Designing an antibody Fv against a response regulatory domain

The target is a response regulatory domain-containing protein from Rhodospirillales.

Target sequence (residues cited without a chain label): MVIDDERTVLQALNLLLEMWGYRVVTAESEGEAVDRLSIAGETPHAILADYRLREGRTGVQAIDRIRAESGAEVPGVIITGDTSTEGLRDARARGLTVLQKPVLPPHLQAVLTKVLREQPAGTA

Starting binder, with heavy (HC) and light (LC) chains each numbered sequentially: VH: QITLKESGPTLVKPTQTLTLTCTFSGFSPSTGVYVDSWIRQPPGKALEWLALIDSMGFKKNNPSLKSRLTVTKDTSKNQVVLTMTNMDPVDTATYYCARLDLETFDIYWGQGTLVTVSS VL: DIQMTQSPSSLSTSVGDRVTITCRASQGIDGNLAWYQQKPGKAPKLLIYEASSLQSGVASRFSGSGSGTDFTFTISSLQPEDVATYFCQQLKSIPLTFGQGTKLEIK

A model of the two together, with the target as the first chain:
């Protein structure tokens, strides 16, 4: 699952992740993410979310909601251009990996590989 | 100035292997987020996507041509190479390379090279 | 694979007329659609990305709209230099399929 309110960034990540062999569900908001996952009937193996979303929402809130609705501790990666310590602590308190903008493809690929390797088999 | 140039043979006999090279100029070899592609267009027909290779070397081939295609990247020469095995007259087309910049969504096309497959 | 169905296959109209071309995707592609112009003997030129965003340096008479499965490309007032074939391409899922094209001519 990829969540970002910027459509061009969302499309770029979608294509990169598909190139890398991932099956991708995209959303521009927390609400859209929940809706699309409900329609798919699947729990995502990982969530990649931008920290700042529209209307003061955050990617951390989106991950929290998806975890709550799925009943699973879905791994998450937060992407931020913000150097704010509050946002970083918020993410770390939830065991989320933080990736600083600009997002370099080798770093993103390495983070996703690590996050997905740590997921127990059969939890999806 | 950013340019792409396809190079390789223009005439290939049936069953031979085609090798095409795309050379990129005006791009930084160590930076950028992009996907490079090979696309063909048979005379008077629609464009057909063949293969993709990203800035990290991840690859995807069009499943309809699956094992016939190999795409590779030589970062030191700023080149992407397409190899297509077992050429047939139906493979006669203009072959293009293209680069999609994922930061700007600009697409840069080469001029294309017509490859004719005949005895 | 996502099939792109483009219509009409050809169109002949007059300078100054409004031109409308449609693409339909066999599956939802959100807004992940591009429109291209191709003149004979030339590579395709990107006009519209993300269904409705005008590419830098492209004339404002070109526009795009739609999302999901149904997309429209419009030339508000046809100019002589717009004689070309126009294609859509979906960028949602590999393979990144193209429409079959619409050949635009002037009467």
């Amino acid at each position: 699952m990829v969540i970002d309110d910027e459509r061009t960034v969302l499309q770029a990540l979608n294509l990169l992740l598909e190139m890398w062999g991932y099956r991708v569900v995209t959303a521009e908001s927390e609400g859209e993410a929940v809706d699309r996952l409900s329609i798919a009937g699947e729990t995502p193996h990982a969530i990649l979310a931008d920290y700042r979303l529209r209307e003061g929402r955050t990617g951390v809130q989106a991950i929290d909601r998806i975890r709550a609705e799925s009943g699973a501790e879905v791994p998450g990666v937060i992407i931020t251009g913000d150097t704010s310590t509050e946002g970083l602590r918020d993410a770390r308190a939830r065991g989320l990996t933080v990736l600083q903008k600009p997002v370099l493809p080798p770093h993103l690929q390495a983070v996703l590989t690590k996050v997905l390797r740590e997921q127990p088999a059969g939890t999806a | 100035q950013i340019t792409l140039k396809e190079s390789g043979p223009t005439l290939v006999k049936p069953t031979q292997t085609l090798t095409l090279t795309c050379t990129f100029s005006g791009f930084s070899p160590s930076t950028g987020v992009y996907v490079d592609s090979w696309i063909r267009q048979p005379p008077g027909k629609a464009l057909e996507w063949l293969a993709l290779i990203d800035s990290m070397g991840f690859k995807k081939n069009n499943p309809s041509l699956k094992s016939r295609l190999t795409v590779t990247k030589d970062t030191s020469k700023n080149q992407v190479v397409l190899t297509m095995t077992n050429m047939d007259p139906v493979d006669t087309a203009t072959y293009y390379c293209a680069r999609l910049d994922l930061e700007t969504f600009d697409i840069y096309w080469g001029q294309g090279t017509l490859v004719t497959v005949s005895s | 694979d996502i099939q792109m169905t483009q219509s009409p296959s050809s169109l002949s109209t007059s300078v100054g007329d409004r031109v409308t071309i449609t693409c339909r995707a066999s599956q939802g592609i959100d807004g992940n659609l591009a429109w291209y112009q191709q003149k004979p003997g030339k590579a395709p030129k990107l006009l519209i990305y993300e269904a409705s965003s005008l590419q830098s340096g492209v004339a404002s008479r070109f526009s795009g709209s739609g999302s999901g499965t149904d997309f429209t490309f419009t030339i508000s007032s046809l100019q002589p230099e717009d004689v070309a074939t126009y294609f859509c391409q979906q960028l949602k899922s590999i393979p990144l399929t193209f429409g079959q094209g619409t050949k635009l001519e002037i009467k």

All structures here are computed, and all outcomes are judged from their predicted interfaces rather than measured.

1. Problem: With the starting binder as the reference, what do HC K60I and HC L102M do? Solution: They are predicted to weaken binding, so the reference, always the best design so far, stays. HC Ile60 still meets Met19, while HC Met102 trades Leu16 for Leu15. Hydrogen bonds from HC Asp54 to Trp20 and LC Ser93 to Glu18 disappear, perhaps outweighing new ones elsewhere.

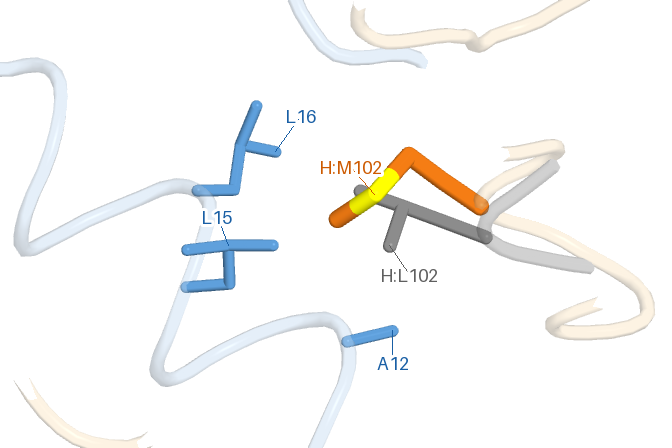
HC L102M, with the old side chain gray, the new one orange, and target Ala12, Leu15 and Leu16 blue. Throughout, dashed lines are the polar contacts of just the one model drawn; the text counts only contacts that most of the models share.

2. Problem: How does a mutant with HC F58S and LC N32R fare? Solution: It is predicted to be neutral and is not kept. Serine gives up the HC Phe58 ring's packing against Trp20 and Gln109, while LC Arg32 reaches Asn14 and hydrogen-bonds to Thr26. Loss and gain may cancel.

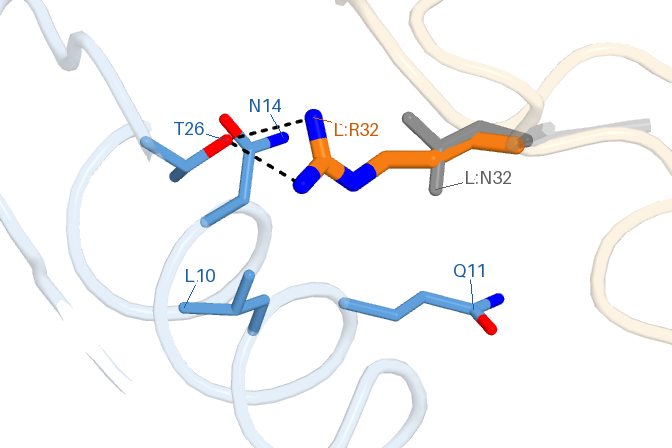
LC N32R beside target Leu10, Gln11, Asn14 and Thr26.

3. Problem: What follows from HC M56F and LC K92T? Solution: They are predicted to impair binding severely and are dropped. In the reference, HC Met56 nestles among Trp20, Pro105, Pro106 and Gln109, and the LC Lys92 backbone bonds to Asn14. The mutant cannot be placed reliably on the target, so its contacts offer no explanation.

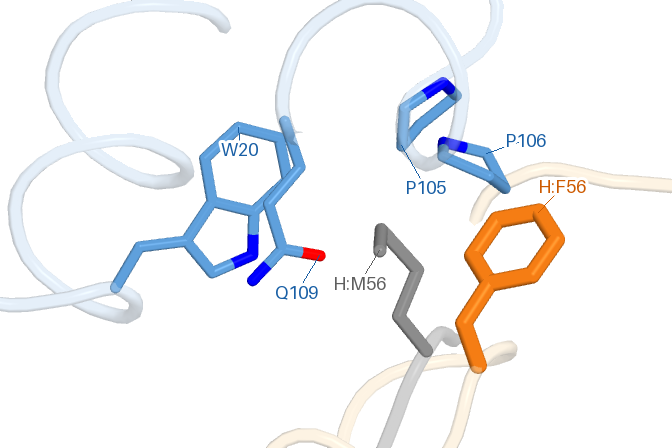
HC M56F with target Trp20, Pro105, Pro106 and Gln109.

4. Problem: What do two methionines, HC F105M and LC I94M, change? Solution: The modelled interface holds about level, and the reference stands. HC Met105 covers Thr8, Gln11 and Ala12 as phenylalanine did. LC Met94 keeps Met19 but loses Glu18, whose new salt bridge with LC Lys92 may compensate.

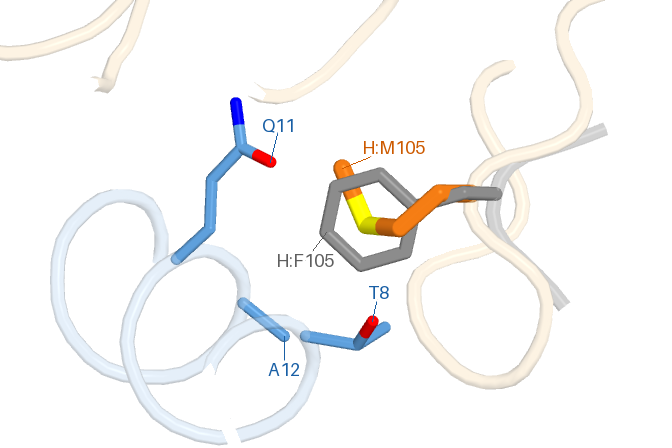
HC F105M near target Thr8, Gln11 and Ala12.

5. Problem: How do HC M56V and HC K60L affect the complex? Solution: They are predicted to destabilize it greatly and are discarded. Of methionine's partners, HC Val56 retains only Pro106, and HC Leu60 merely grazes Met19, where lysine packed. The HC Asp54 bond to Trp20 also goes. Valine may be too short to span this patch.

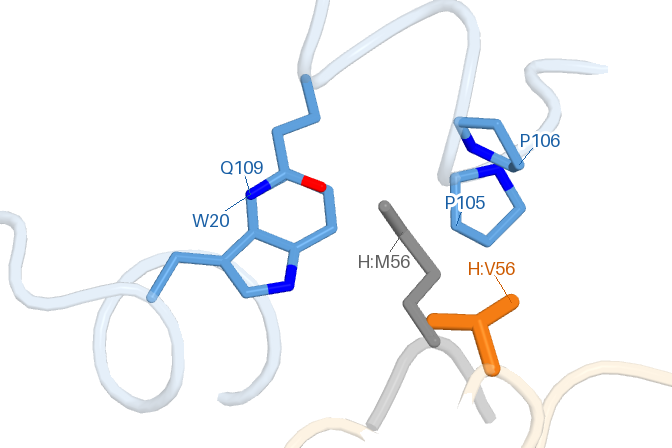
HC M56V among target Trp20, Pro105, Pro106 and Gln109.

6. Problem: What happens with HC D54L and HC F58I? Solution: The modelled interface deteriorates sharply, so neither edit stays. HC Leu54 touches Met19 but cannot accept Trp20's hydrogen bond as aspartate did. HC Ile58 keeps Trp20 and loses Gln109. Nonpolar contact seems a poor substitute for that bond.

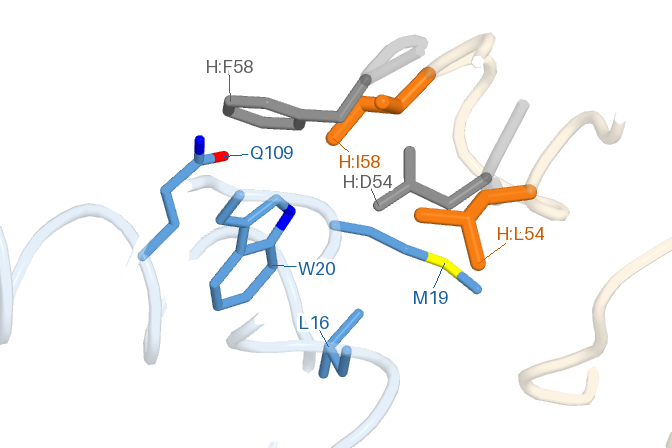
HC D54L and HC F58I with target Leu16, Met19, Trp20 and Gln109.

7. Problem: What is the effect of HC F105L with LC G31Y? Solution: This mutant is predicted to strengthen binding and becomes the reference. Where glycine made no lasting contact, LC Tyr31 lies against Arg7 and hydrogen-bonds to it, as suits a ring bearing a hydroxyl. HC Leu105 keeps Thr8 and Gln11 but releases Ala12, while LC Ile94 and LC Leu96 gain Leu15. Tyrosine plausibly helps, though neither edit is tested alone.

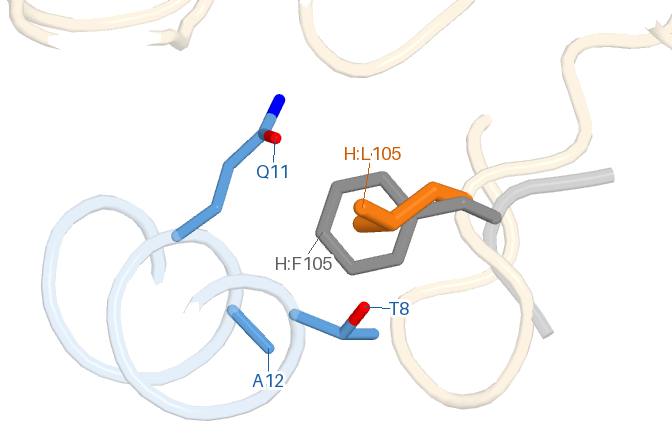
HC F105L near target Thr8, Gln11 and Ala12.

8. Problem: How do HC L52V and LC N32Q compare with this reference? Solution: They are predicted to be deleterious and are set aside. HC Val52 still meets Met19, and LC Gln32 still meets Gln11. Elsewhere, LC Leu96 loses Leu15 while LC Ser93 regains Glu18. These contacts do not clearly explain the decline.

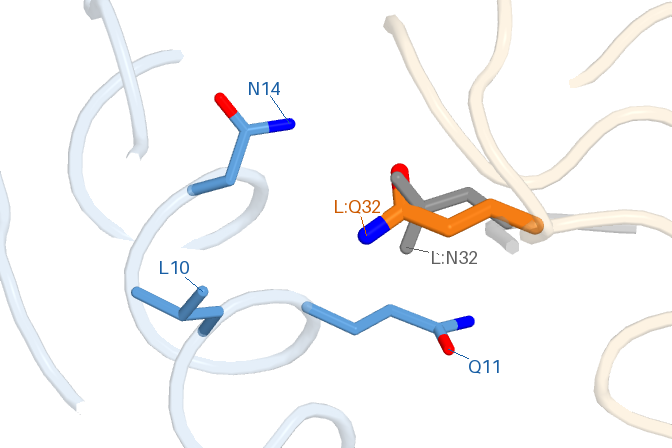
LC N32Q beside target Leu10, Gln11 and Asn14.

9. Problem: What comes of HC D54V and HC L102I? Solution: The pair is predicted to weaken binding greatly and is dropped. HC Val54 keeps Met19 but forfeits the Trp20 hydrogen bond. HC Ile102 shifts from Leu16 to Leu15 and Met19, and HC Met56 loses Pro105 and Gln109. As in mutant 6, removing the aspartate may unsettle the neighbouring loop.

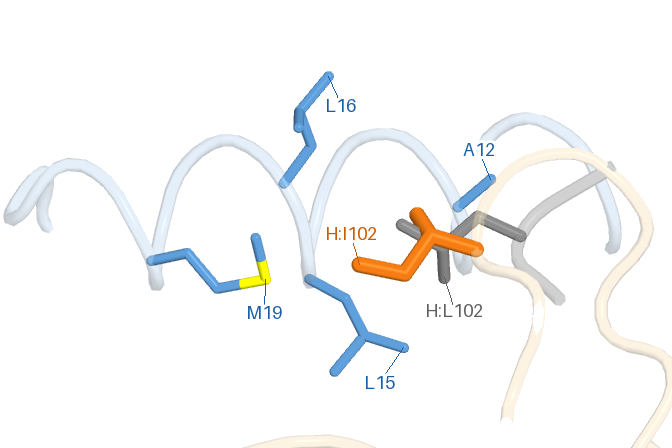
HC L102I with target Ala12, Leu15, Leu16 and Met19.

10. Problem: What do HC V35L and LC S93R do? Solution: The modelled interface improves, and both edits enter the reference. Serine hardly reached Glu18, whereas the long, positive LC Arg93 forms a salt bridge with it and hydrogen-bonds to Asn14 and the Val24 backbone. HC Leu35 meets Leu15 and Met19 as valine did, so the new polar network is the likelier cause.

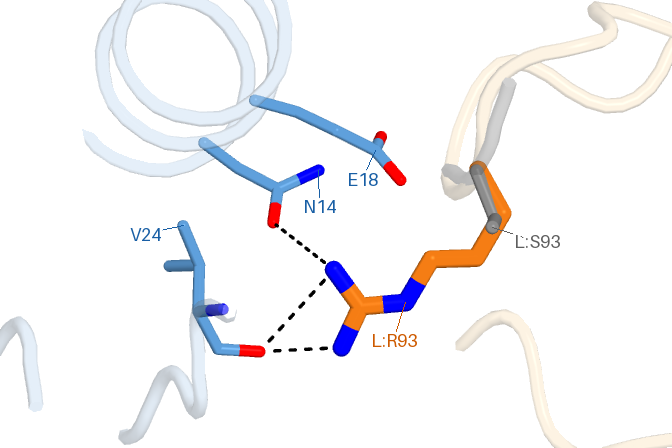
LC S93R with target Asn14, Glu18 and Val24.

11. Problem: How does HC L102K fare alongside LC N32Q? Solution: Together they are predicted to impair binding, leaving the reference unchanged. Leucine rested on Ala12 and Leu16, but HC Lys102 only brushes them, while LC Gln32 keeps Gln11. A charge probably suits this nonpolar patch poorly, although LC N32Q, shared with mutant 8, may contribute.

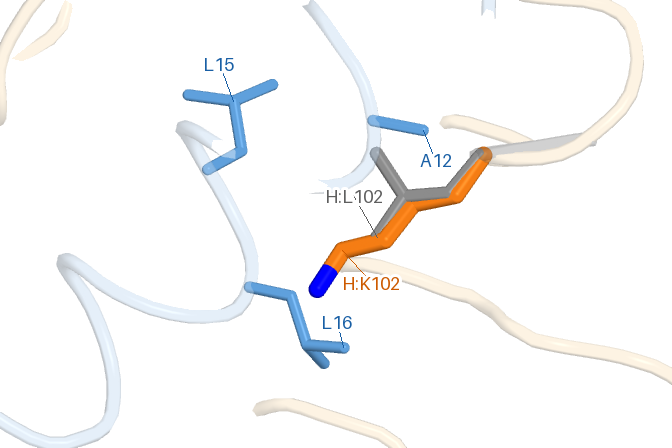
HC L102K near target Ala12, Leu15 and Leu16.

12. Problem: What results from HC M56Y and LC R93Q? Solution: They are predicted to destabilize the complex and are not kept. HC Tyr56 holds Pro105 and Pro106 but loses Trp20 and Gln109, and the HC Asp54 bond to Trp20 breaks. Uncharged LC Gln93 merely rests against Glu18, without arginine's salt bridge or hydrogen bonds. Either edit could be responsible.

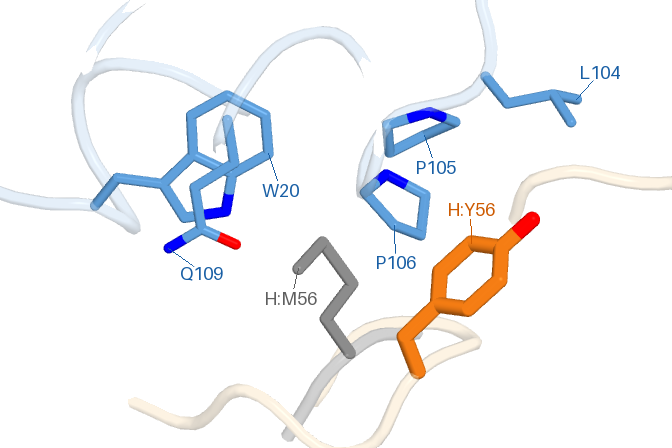
HC M56Y among target Trp20, Leu104, Pro105, Pro106 and Gln109.

13. Problem: What about two histidines, LC K92H and LC I94H? Solution: The mutant is predicted to be deleterious, so the reference holds. LC His92 removes lysine's positive charge from beside Arg36, but also its hydrogen bond to Thr26. LC His94 keeps isoleucine's contacts and adds a bond to the Leu15 backbone. Losing Thr26, or placing a polar ring against Met19, may outweigh these gains.

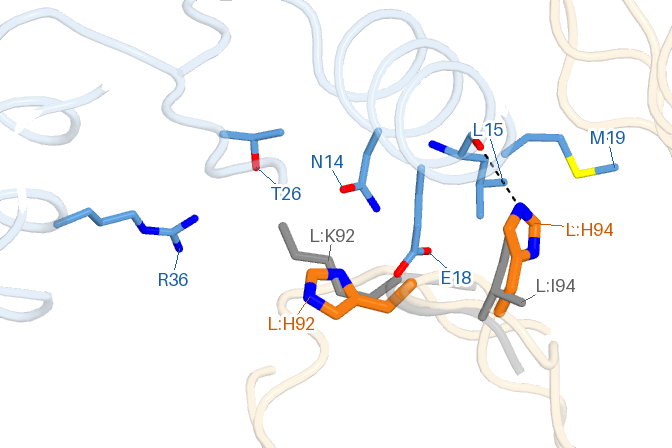
LC K92H and LC I94H with target Asn14, Leu15, Glu18, Met19, Thr26 and Arg36.

14. Problem: How do HC V33W and LC N32D play out? Solution: They are predicted to improve binding and join the reference. Valine touched only Pro105, whereas HC Trp33 also covers Leu13 and Leu16 and hydrogen-bonds to the Val103 backbone. LC Asp32 meets Gln11 as asparagine did. The large indole probably fills nonpolar space, though its effect is not isolated.

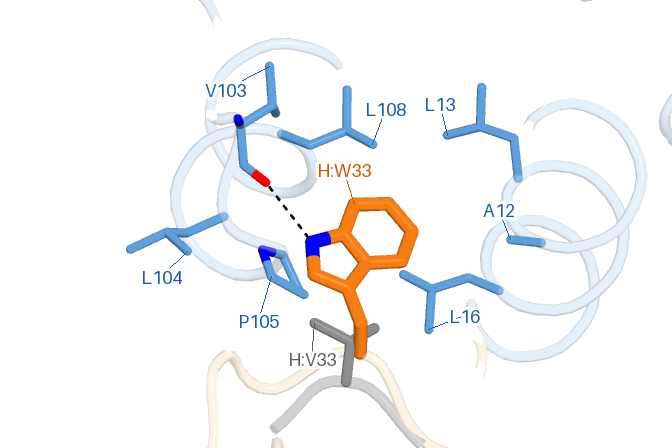
HC V33W among target residues including Leu13, Leu16, Val103 and Pro105.

15. Problem: What happens with HC L35V and HC L100G? Solution: The edits are predicted to be neutral and are not adopted. HC Val35 keeps Met19 but loses Leu15, and HC Gly100 gives up a marginal touch on Leu15. LC Ile94 and LC Leu96 now cover that residue, perhaps compensating. This hints that LC Arg93 mattered more in mutant 10.

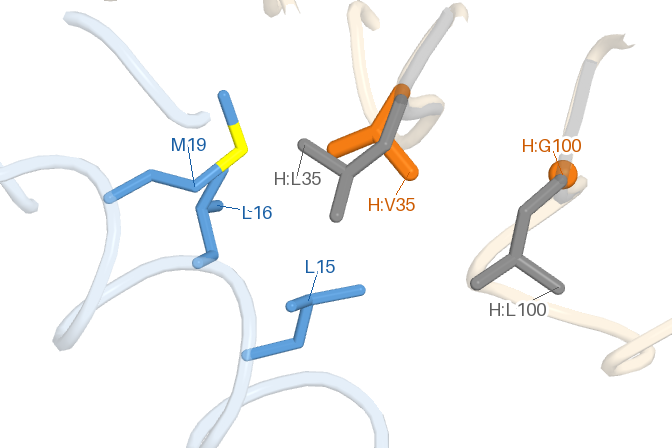
HC L35V and HC L100G near target Leu15, Leu16 and Met19.

The best design is mutant 14, which carries HC V33W, V35L and F105L with LC G31Y, N32D and S93R. Its interface is modelled with confidence, and it is predicted to bind far better than the starting binder.

Final sequence: VH: QITLKESGPTLVKPTQTLTLTCTFSGFSPSTGWYLDSWIRQPPGKALEWLALIDSMGFKKNNPSLKSRLTVTKDTSKNQVVLTMTNMDPVDTATYYCARLDLETLDIYWGQGTLVTVSS VL: DIQMTQSPSSLSTSVGDRVTITCRASQGIDYDLAWYQQKPGKAPKLLIYEASSLQSGVASRFSGSGSGTDFTFTISSLQPEDVATYFCQQLKRIPLTFGQGTKLEIK

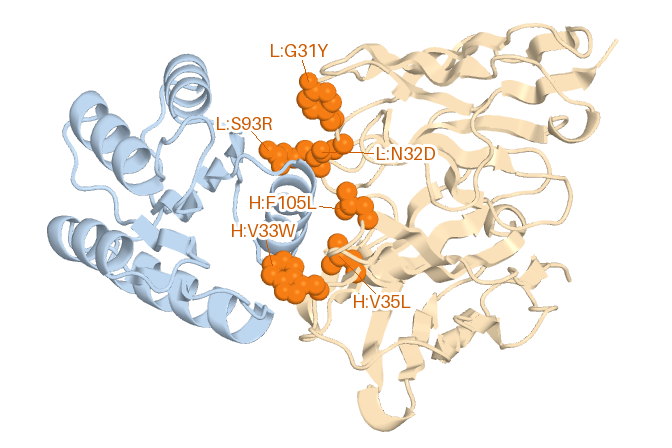
The final complex, with the target pale blue, the binder pale orange, and side chains that differ from the start as orange spheres.

The predictions favor a largely nonpolar heavy chain surface against the target's helices: tryptophan at HC 33 for Leu13, Leu16 and Pro105, leucine at HC 102 for Ala12 and Leu16, and flexible HC Met56 with HC Phe58 around Trp20 and Gln109. HC Asp54 supplies a hydrogen-bond acceptor for Trp20. HC 35 and HC 105 appear to tolerate more than one nonpolar side chain.

On the light chain, they favor polar partners: tyrosine at LC 31 for Arg7, aspartate at LC 30 for Arg36, lysine at LC 92 for Thr26, and arginine at LC 93 for Asn14, Glu18 and Val24, with nonpolar LC Ile94 against Met19.

They disfavor aromatic or short replacements for HC Met56, nonpolar replacements for HC Asp54, changes at HC 102 that loosen contact with Leu16, and loss of the charge at LC 93. Because the edits all come in pairs, these preferences for single positions remain inferences.